# Side-chain swaps in a minibinder against shikimate kinase

The target was shikimate kinase from Lewinellaceae.

Target sequence: MDHQTHFSPLLPEPGIVFLTGFMGSGKTHTGRLLAEALSVPFVDLDDLIESVTTKSISTLFADYGEANFRLLESRILRSILGNPVVATGGGAPCYFEGMQYMNSVGTTVFLDPSEDILFDRLVAERAHRPLLQEDRALRELINGEMTVRRSTYEQAVLTLSYDSDQFPVVDQLLERLRERE

Starting binder sequence: MTKEEQFRALRQFARIFGAVAEFLRDLPDPELKEDLKRRLTRAFRRAYRLFRRGGDDDAARSITRRGERVLAV

This is the structural model for those sequences.
Amino acid sequence: MDHQTHFSPLLPEPGIVFLTGFMGSGKTHTGRLLAEALSVPFVDLDDLIESVTTKSISTLFADYGEANFRLLESRILRSILGNPVVATGGGAPCYFEGMQYMNSVGTTVFLDPSEDILFDRLVAERAHRPLLQEDRALRELINGEMTVRRSTYEQAVLTLSYDSDQFPVVDQLLERLRERE
Amino acid sequence: MTKEEQFRALRQFARIFGAVAEFLRDLPDPELKEDLKRRLTRAFRRAYRLFRRGGDDDAARSITRRGERVLAV
């Protein structure tokens, strides 16, 4: 129990914050804004992996295979120090007890927009992901991956579920983080 | 860059490259291992130049020593 008047500062001090959720959940966008609001560094785990290896994520899968990629991802995740906001890849919580690790060293957030929001965002990115060209295939992918992963994401300390792009994600995260202090 | 910021950056750098060294140790394919070693050598050289430009010769030597450890796996 701290001895200072809790919540005296306008900004919470949550330590390291991990954003989790499916692709299209806004982890990078939200993470960058949250880091700015908290005056801490922002780390995108996929960008960090690509910087260290000088390979894209897709090239790492093709060259090394998924098993090796997940091991590399897990080791780099566990190497992050300080109090950054970290946007994790969608699979990072799901392998090598990644969610359990993140809960042990920081505060985890599950960004949980509705399936319709995920679909709309991923449709806009479809030109860069040829396997997702059919609407039915994209919805089946979203539903299938969320069915497998939701129980892991729901182990996050904070869950932020919403069904409107007008939802004030960063302000709500700041409020929820402040309430925990 | 302040002295405290330099130490923090060095610690983060060392942690990341240590994690990659552990990954390399577990990687069975020698061609993939050598490919990643070459890429890491270039990354170490860039980091060395950045710390040397900042006037931190101890950090630059530490980066070189750590790079040699990673490449020895």
């Amino acid at each position: 129990m701290d001895h200072q008047t809790h919540f005296s500062p306008l900004l919470p001090e949550p330590g390291i914050v991990f954003l989790t959720g499916f692709m299209g959940s806004g982890k990078t966008h939200t993470g960058r804004l949250l880091a700015e609001a908290l005056s801490v560094p922002f780390v995108d785990l996929d960008d960090l992996i690509e910087s260290v290896t000088t390979k894209s994520i897709s090239t790492l899968f093709a060259d090394y295979g998924e098993a090796n990629f997940r091991l590399l991802e897990s080791r780099i995740l566990r190497s992050i120090l300080g109090n950054p906001v970290v946007a994790t890849g969608g699979g990072a919580p799901c392998y090598f007890e990644g969610m359990q690790y993140m809960n042990s060293v920081g505060t985890t957030v599950f960004l949980d927009p509705s399936e319709d929001i995920l679909f709309d965002r991923l449709v806009a990115e479809r030109a860069h992901r040829p396997l997702l060209q059919e609407d039915r295939a994209l919805r089946e992918l979203i539903n299938g991956e969320m069915t497998v992963r939701r129980s892991t994401y729901e182990q996050a300390v904070l869950t932020l579920s919403y069904d409107s792009d007008q939802f004030p994600v960063v302000d709500q995260l700041l409020e929820r983080l402040r309430e925990r202090e | 860059m302040t002295k405290e910021e330099q130490f923090r950056a060095l610690r983060q750098f060392a942690r990341i490259f240590g994690a990659v060294a552990e990954f390399l140790r577990d990687l069975p394919d020698p061609e993939l291992k050598e490919d990643l070693k070459r890429r890491l050598t270039r990354a170490f050289r860039r980091a060395y130049r950045l710390f040397r430009r900042g006037g931190d010769d101890d950090a630059a030597r530490s980066i070189t020593r750590r790079g040699e450890r990673v490449l020895a796996v």

Binding was never measured; every structure and outcome here is a computed prediction.

## 1. Leucine in place of Arg15

The binder's Arg15, in its first helix, hydrogen-bonded to the backbone of target Arg78 and lay against Ser79 and Leu81. Predicted binding was diminished by the swap, so the starting design remained the running best. Leucine reached only Leu81, and losing the hydrogen bond probably mattered.

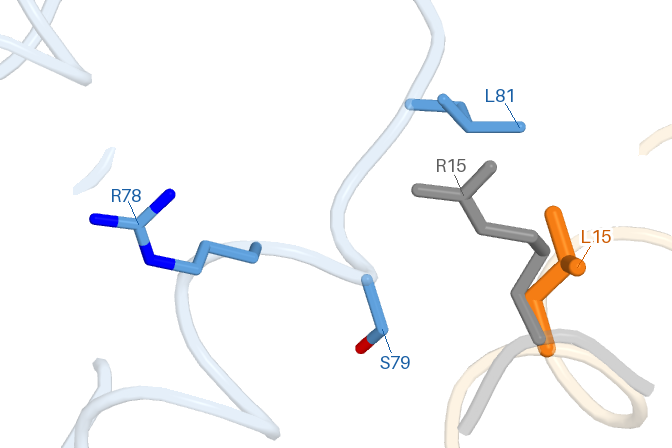
Leucine in place of Arg15 near target Arg78, Ser79 and Leu81, with the old side chain gray, the new one orange and target residues blue. Throughout, dashed lines are the polar contacts of just the one model drawn; some don't hold up in repeat predictions, and the text doesn't count them.

## 2. Glutamine in place of Ile16, leucine in place of Val20

In the first helix, Ile16 rested on target Leu48 and Val52, while Val20 grazed Val52 and Ile76. Of the running best and this candidate, the better predicted binder was the running best. Glutamine kept isoleucine's contacts and leucine met both partners more fully, but binder Gln12 lost its hydrogen bond to target Ser79. A polar amide may suit this greasy patch poorly, though neither swap was isolated.

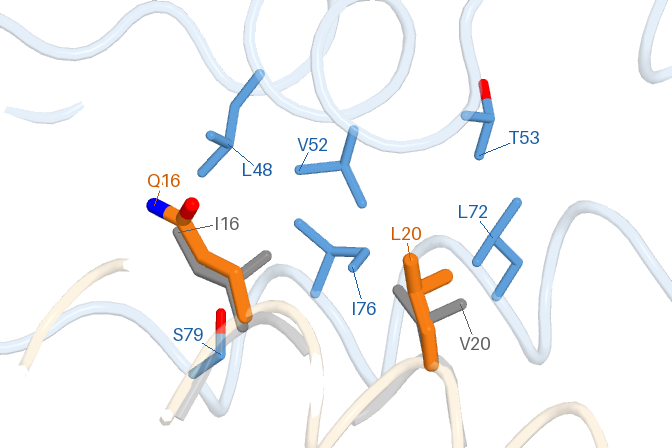
Glutamine in place of Ile16 and leucine in place of Val20, near target Leu48, Val52 and Ile76.

## 3. Glutamate in place of Asp26, methionine in place of Leu36

Asp26, in the first helix, formed a salt bridge with target Arg75; Leu36, in the second, touched Thr53. The candidate showed a predicted gain in affinity and became the running best. Glutamate kept the bridge and reached target Leu71, while methionine added contact and a backbone hydrogen bond with Tyr64. Longer reach at either position may have outweighed the contacts lost by binder Ile16 and Arg39.

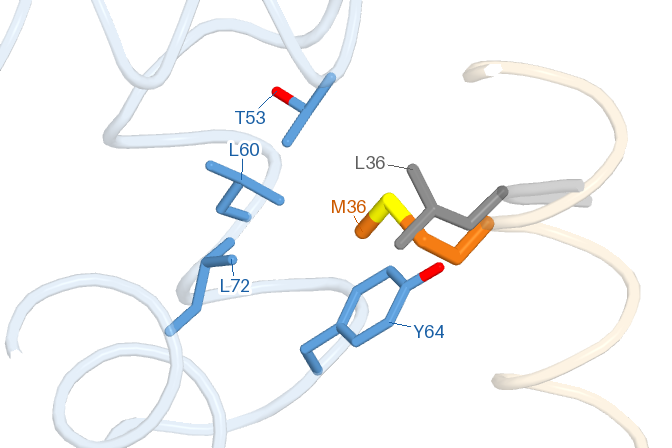
Methionine in place of Leu36, near target Thr53, Leu60, Tyr64 and Leu72.

## 4. Lysine in place of Arg42

Arg42, in the second helix, had no lasting contact with the target. Predicted binding was essentially unaffected, and the swap was not kept. Lysine preserved the charge and touched target Thr54, apparently to little effect.

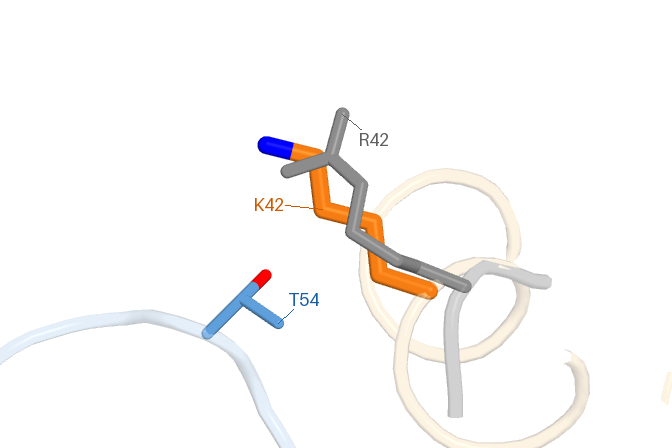
Lysine in place of Arg42, beside target Thr54.

## 5. Glutamine in place of Phe17

Phe17, in the first helix, did not consistently reach the target. The predictions preferred the candidate, which became the running best. Glutamine also stayed clear, but binder Arg11 now met target Leu81, and binder Ala43 met Val52. Any benefit was presumably indirect, perhaps a shift in how the helices sat.

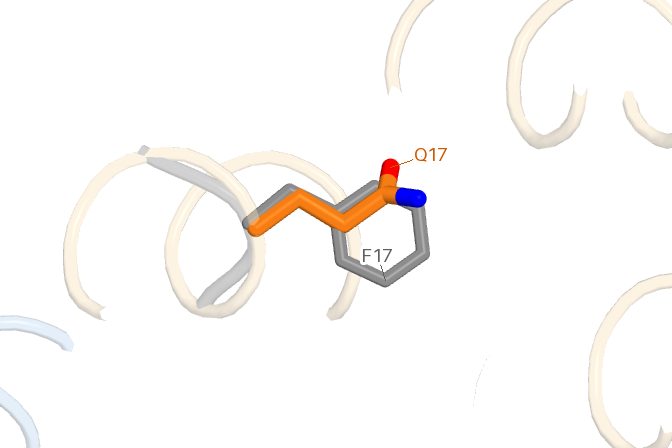
Glutamine in place of Phe17, with no target residue close enough to draw.

## 6. Leucine in place of Arg11, methionine in place of Asp35

Arg11, in the first helix, leaned on target Leu81. Asp35, in the second, made a salt bridge with target Lys55 and a hydrogen bond to Tyr64. The result was a large loss in predicted affinity, and both swaps were dropped. The binder could not be placed reliably. Methionine cannot replace aspartate's polar bonds, but either swap could have been responsible.

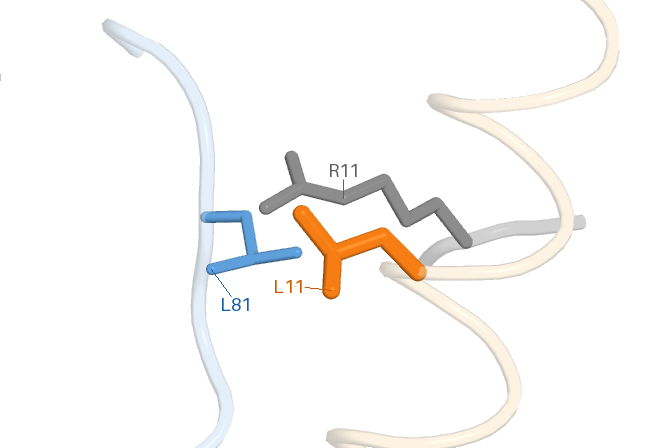
Leucine in place of Arg11 beside target Leu81, with the candidate laid onto the earlier design's pose.

## 7. Histidine in place of Arg15, methionine in place of Leu27

Arg15 bonded to target Arg78's backbone and touched Ser79 and Leu81; Leu27, in the loop between helices, lay against target Tyr64 and Asn68. The pair diminished predicted binding and was discarded. Histidine lost the hydrogen bond, as leucine had. Methionine only brushed its partners, and binder Leu32 and Met36 lost their backbone bonds to Tyr64. Either site could account for the decline.

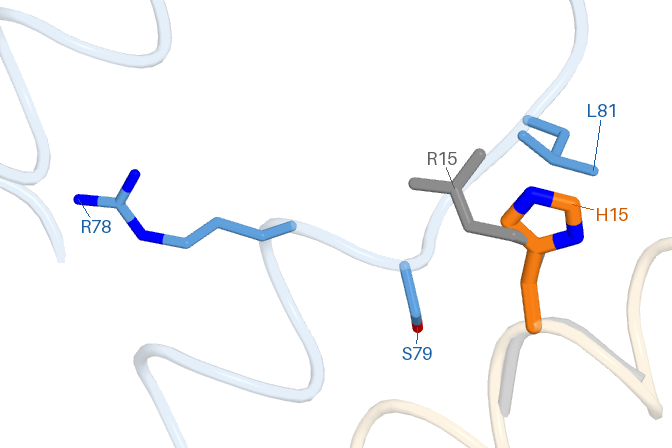
Histidine in place of Arg15, near target Arg78, Ser79 and Leu81.

## 8. Aspartate in place of Ile16

Ile16 sat against target Leu48 and Val52. The running best was by far the better predicted binder and stayed. No dependable binding arrangement emerged for the candidate. Burying a charge against hydrophobic side chains would strip away its water without compensation, a likely explanation.

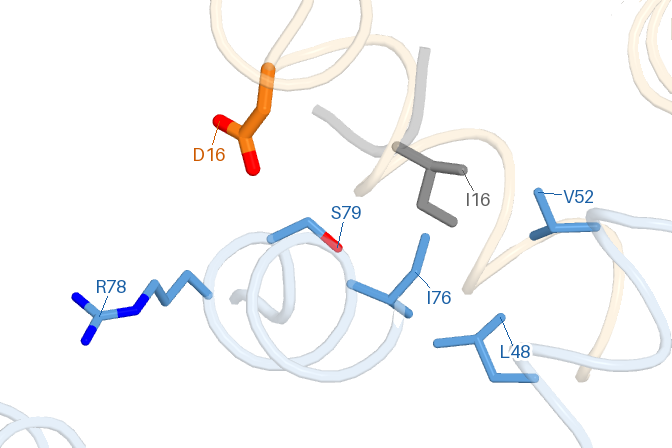
Aspartate in place of Ile16 near target Leu48, Val52 and Ile76, with the candidate laid onto the earlier design's pose.

## 9. Tyrosine in place of Arg11, lysine in place of Phe23

Arg11 touched target Leu81, while Phe23, also in the first helix, nestled against Asn68, Leu71 and Leu72. Predicted affinity fell steeply, and neither swap was kept. The binder's position became uncertain. A charge replacing an aromatic ring beside two leucines was a plausible cause, although Arg11 had changed in both candidates that altered it without ever being tested alone.

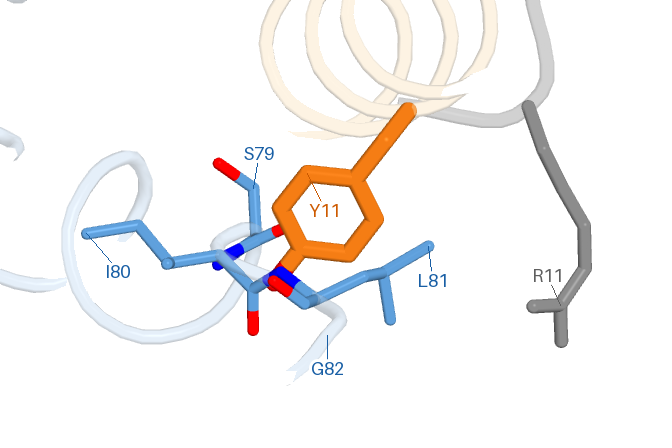
Tyrosine in place of Arg11 near target Ser79, Ile80 and Leu81, with the candidate laid onto the earlier design's pose.

## 10. Leucine in place of Glu22

Glu22, in the first helix, lay along target Arg75. The swap weakened predicted binding and was set aside. Leucine still touched Arg75, so the likely loss was the attraction between opposite charges.

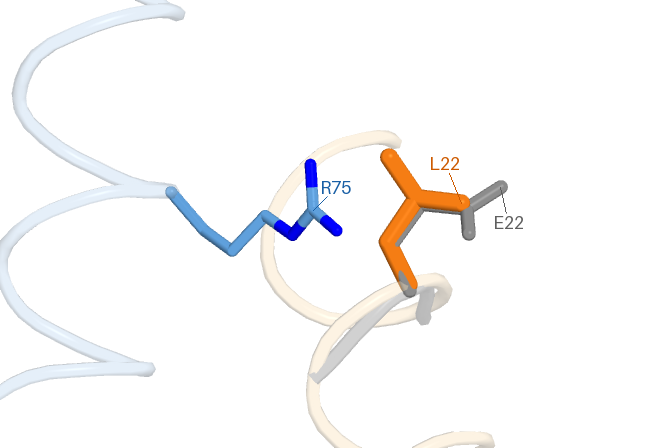
Leucine in place of Glu22, beside target Arg75.

## 11. Phenylalanine in place of Leu27

The loop's Leu27 contacted target Tyr64 and Asn68. The running best was predicted to bind far better and was retained. Phenylalanine kept both contacts, but binder Met36 lost its backbone bond to Tyr64, and binder Ala43 left target Val52. The differently shaped side chain may have displaced the second helix.

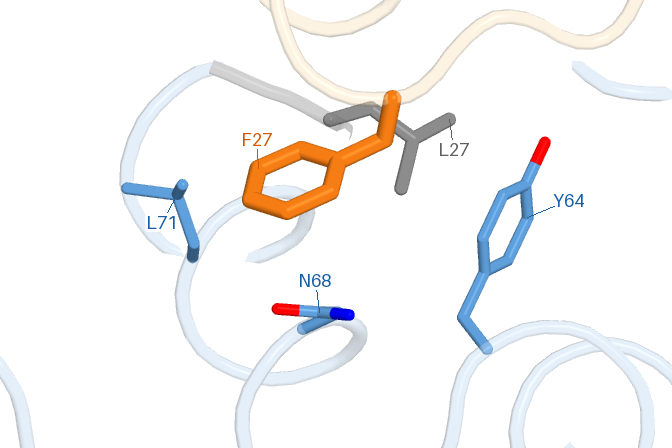
Phenylalanine in place of Leu27, near target Tyr64, Asn68 and Leu71.

## 12. Threonine in place of Asp35

Asp35 paired with target Lys55 and hydrogen-bonded to Tyr64. This candidate showed a large predicted loss in affinity and was dropped. Threonine made neither bond and merely skimmed target Thr54, while binder Leu32 lost its backbone bond to Tyr64. Together with the earlier methionine, this suggested that the position needed its negative charge.

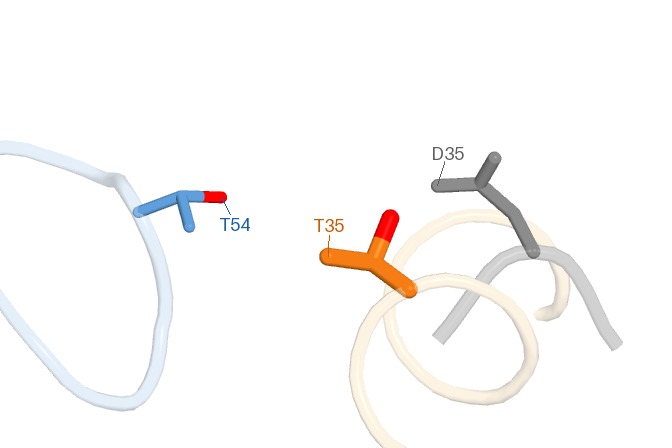
Threonine in place of Asp35 near target Thr54, with the old binder laid onto the new pose.

## 13. Methionine in place of Leu40

Leu40, in the second helix, rested against target Val52. Predicted binding was diminished, leaving the running best unchanged. Methionine kept that contact, and binder Arg39 gained a hydrogen bond to target Thr54's backbone, so the contacts did not explain the result.

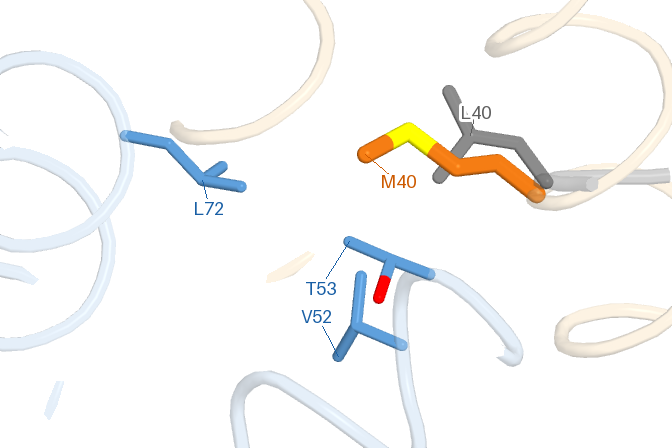
Methionine in place of Leu40, near target Val52, Thr53 and Leu72.

## 14. Lysine in place of Gln12, isoleucine in place of Leu27

Gln12, in the first helix, hydrogen-bonded to the backbone of target Ser79 and Leu81, while Leu27 met Tyr64 and Asn68. The predictions strongly favored the running best, which stayed. Neither new residue held contact with the target, and binder Met36 again lost its bond to Tyr64. Lysine cannot both donate and accept hydrogen bonds as glutamine does, and isoleucine branches differently from leucine; either could have mattered.

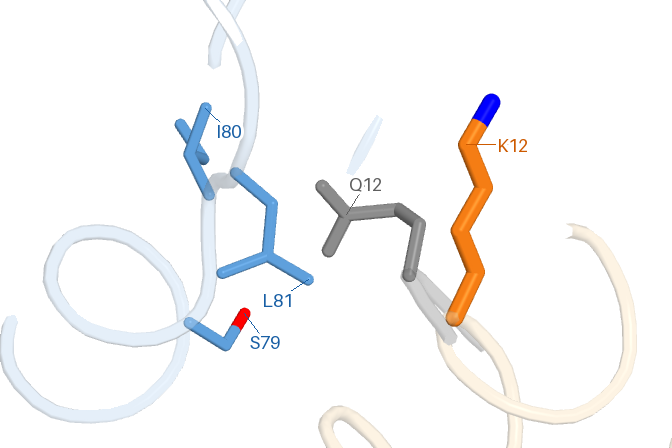
Lysine in place of Gln12, near target Ser79, Ile80 and Leu81.

## 15. Glycine in place of Arg39

Arg39, in the second helix, pressed against target Thr53 and Lys55, bringing two positive charges together. Predicted affinity rose, and the candidate became the running best. Glycine's backbone hydrogen-bonded to target Thr54, while binder Met36 reached Lys55 and binder Arg42 reached Thr54. Less crowding and repulsion probably helped, though Arg42 now lay near Lys55 itself.

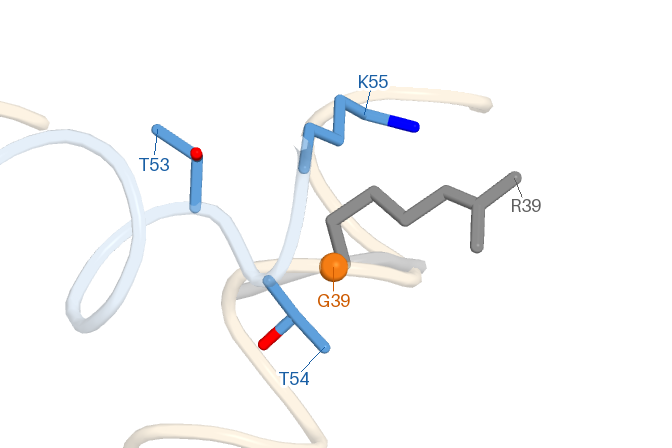
Glycine in place of Arg39, near target Thr53, Thr54 and Lys55.

## 16. Threonine in place of Ile16

Ile16 now touched only target Val52. The swap greatly diminished predicted binding and was discarded. Threonine contacted target Leu48, Val52 and Ile76 and hydrogen-bonded to Ser79, while binder Arg46 lost its bond to target Ser51's backbone. As with glutamine and aspartate, polarity seemed unwelcome here, even with more contacts.

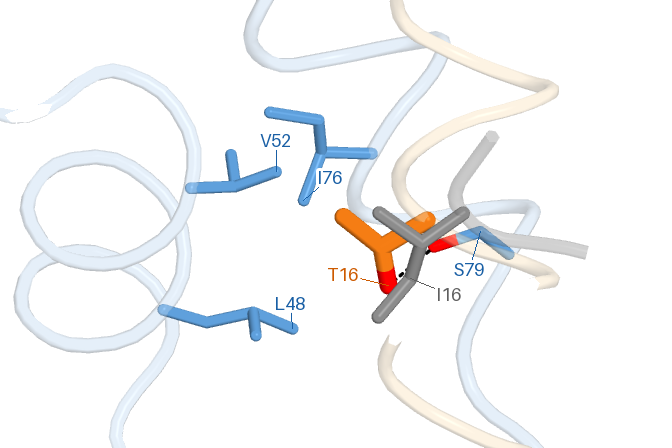
Threonine in place of Ile16, near target Leu48, Val52, Ile76 and Ser79.

## 17. Arginine in place of Pro28

Pro28, in the loop, only grazed target Asn68. Neither design was clearly the better predicted binder, so the running best stood. Arginine found no stable partner, and binder Arg11 slipped off target Leu81. The position seemed peripheral.

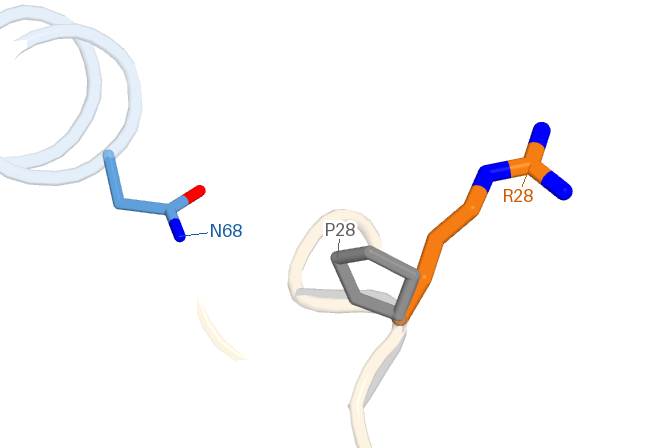
Arginine in place of Pro28, near target Asn68.

## The best design

Candidate 15 was best overall, with a confidently modelled interface and far better predicted binding than the start. It carried glutamine in place of Phe17, glutamate in place of Asp26, methionine in place of Leu36 and glycine in place of Arg39.

Final sequence: MTKEEQFRALRQFARIQGAVAEFLRELPDPELKEDMKRGLTRAFRRAYRLFRRGGDDDAARSITRRGERVLAV

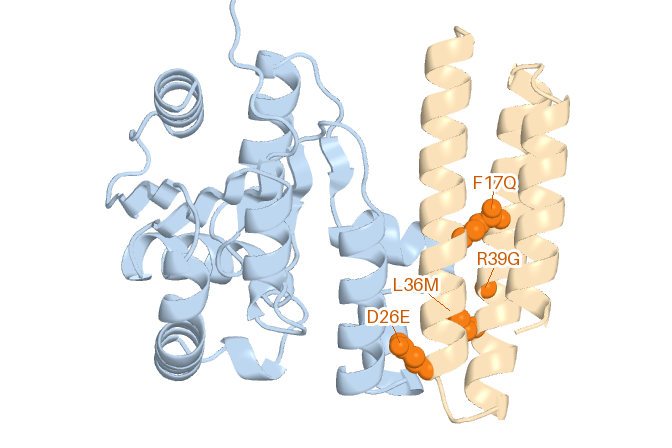
The final complex, with the target pale blue, the binder pale orange and side chains that differ from the start as orange spheres.

## What this target wants

The predictions favored hydrophobic binder residues at the core: Ile16 and Leu40 against target Val52, Leu27 against Tyr64 and Asn68, and probably Phe23 against Leu71 and Leu72. Shape seemed to matter too, since other hydrophobic side chains fared worse at binder positions 27 and 40.

Around that core, they favored acids facing the target's positive charges: binder Asp35 at Lys55, and Glu22 and Glu26 at Arg75. Binder Arg15, and probably Gln12, supplied useful hydrogen bonds to the target backbone between Arg78 and Leu81. On the binder, glutamine at 17 and glycine at 39 each helped, whereas Glu26 and Met36 earned credit only as a pair.

The predictions argued against polar residues at binder position 16, neutral ones at 22 or 35, and a bulky positive side chain at 39, beside target Lys55.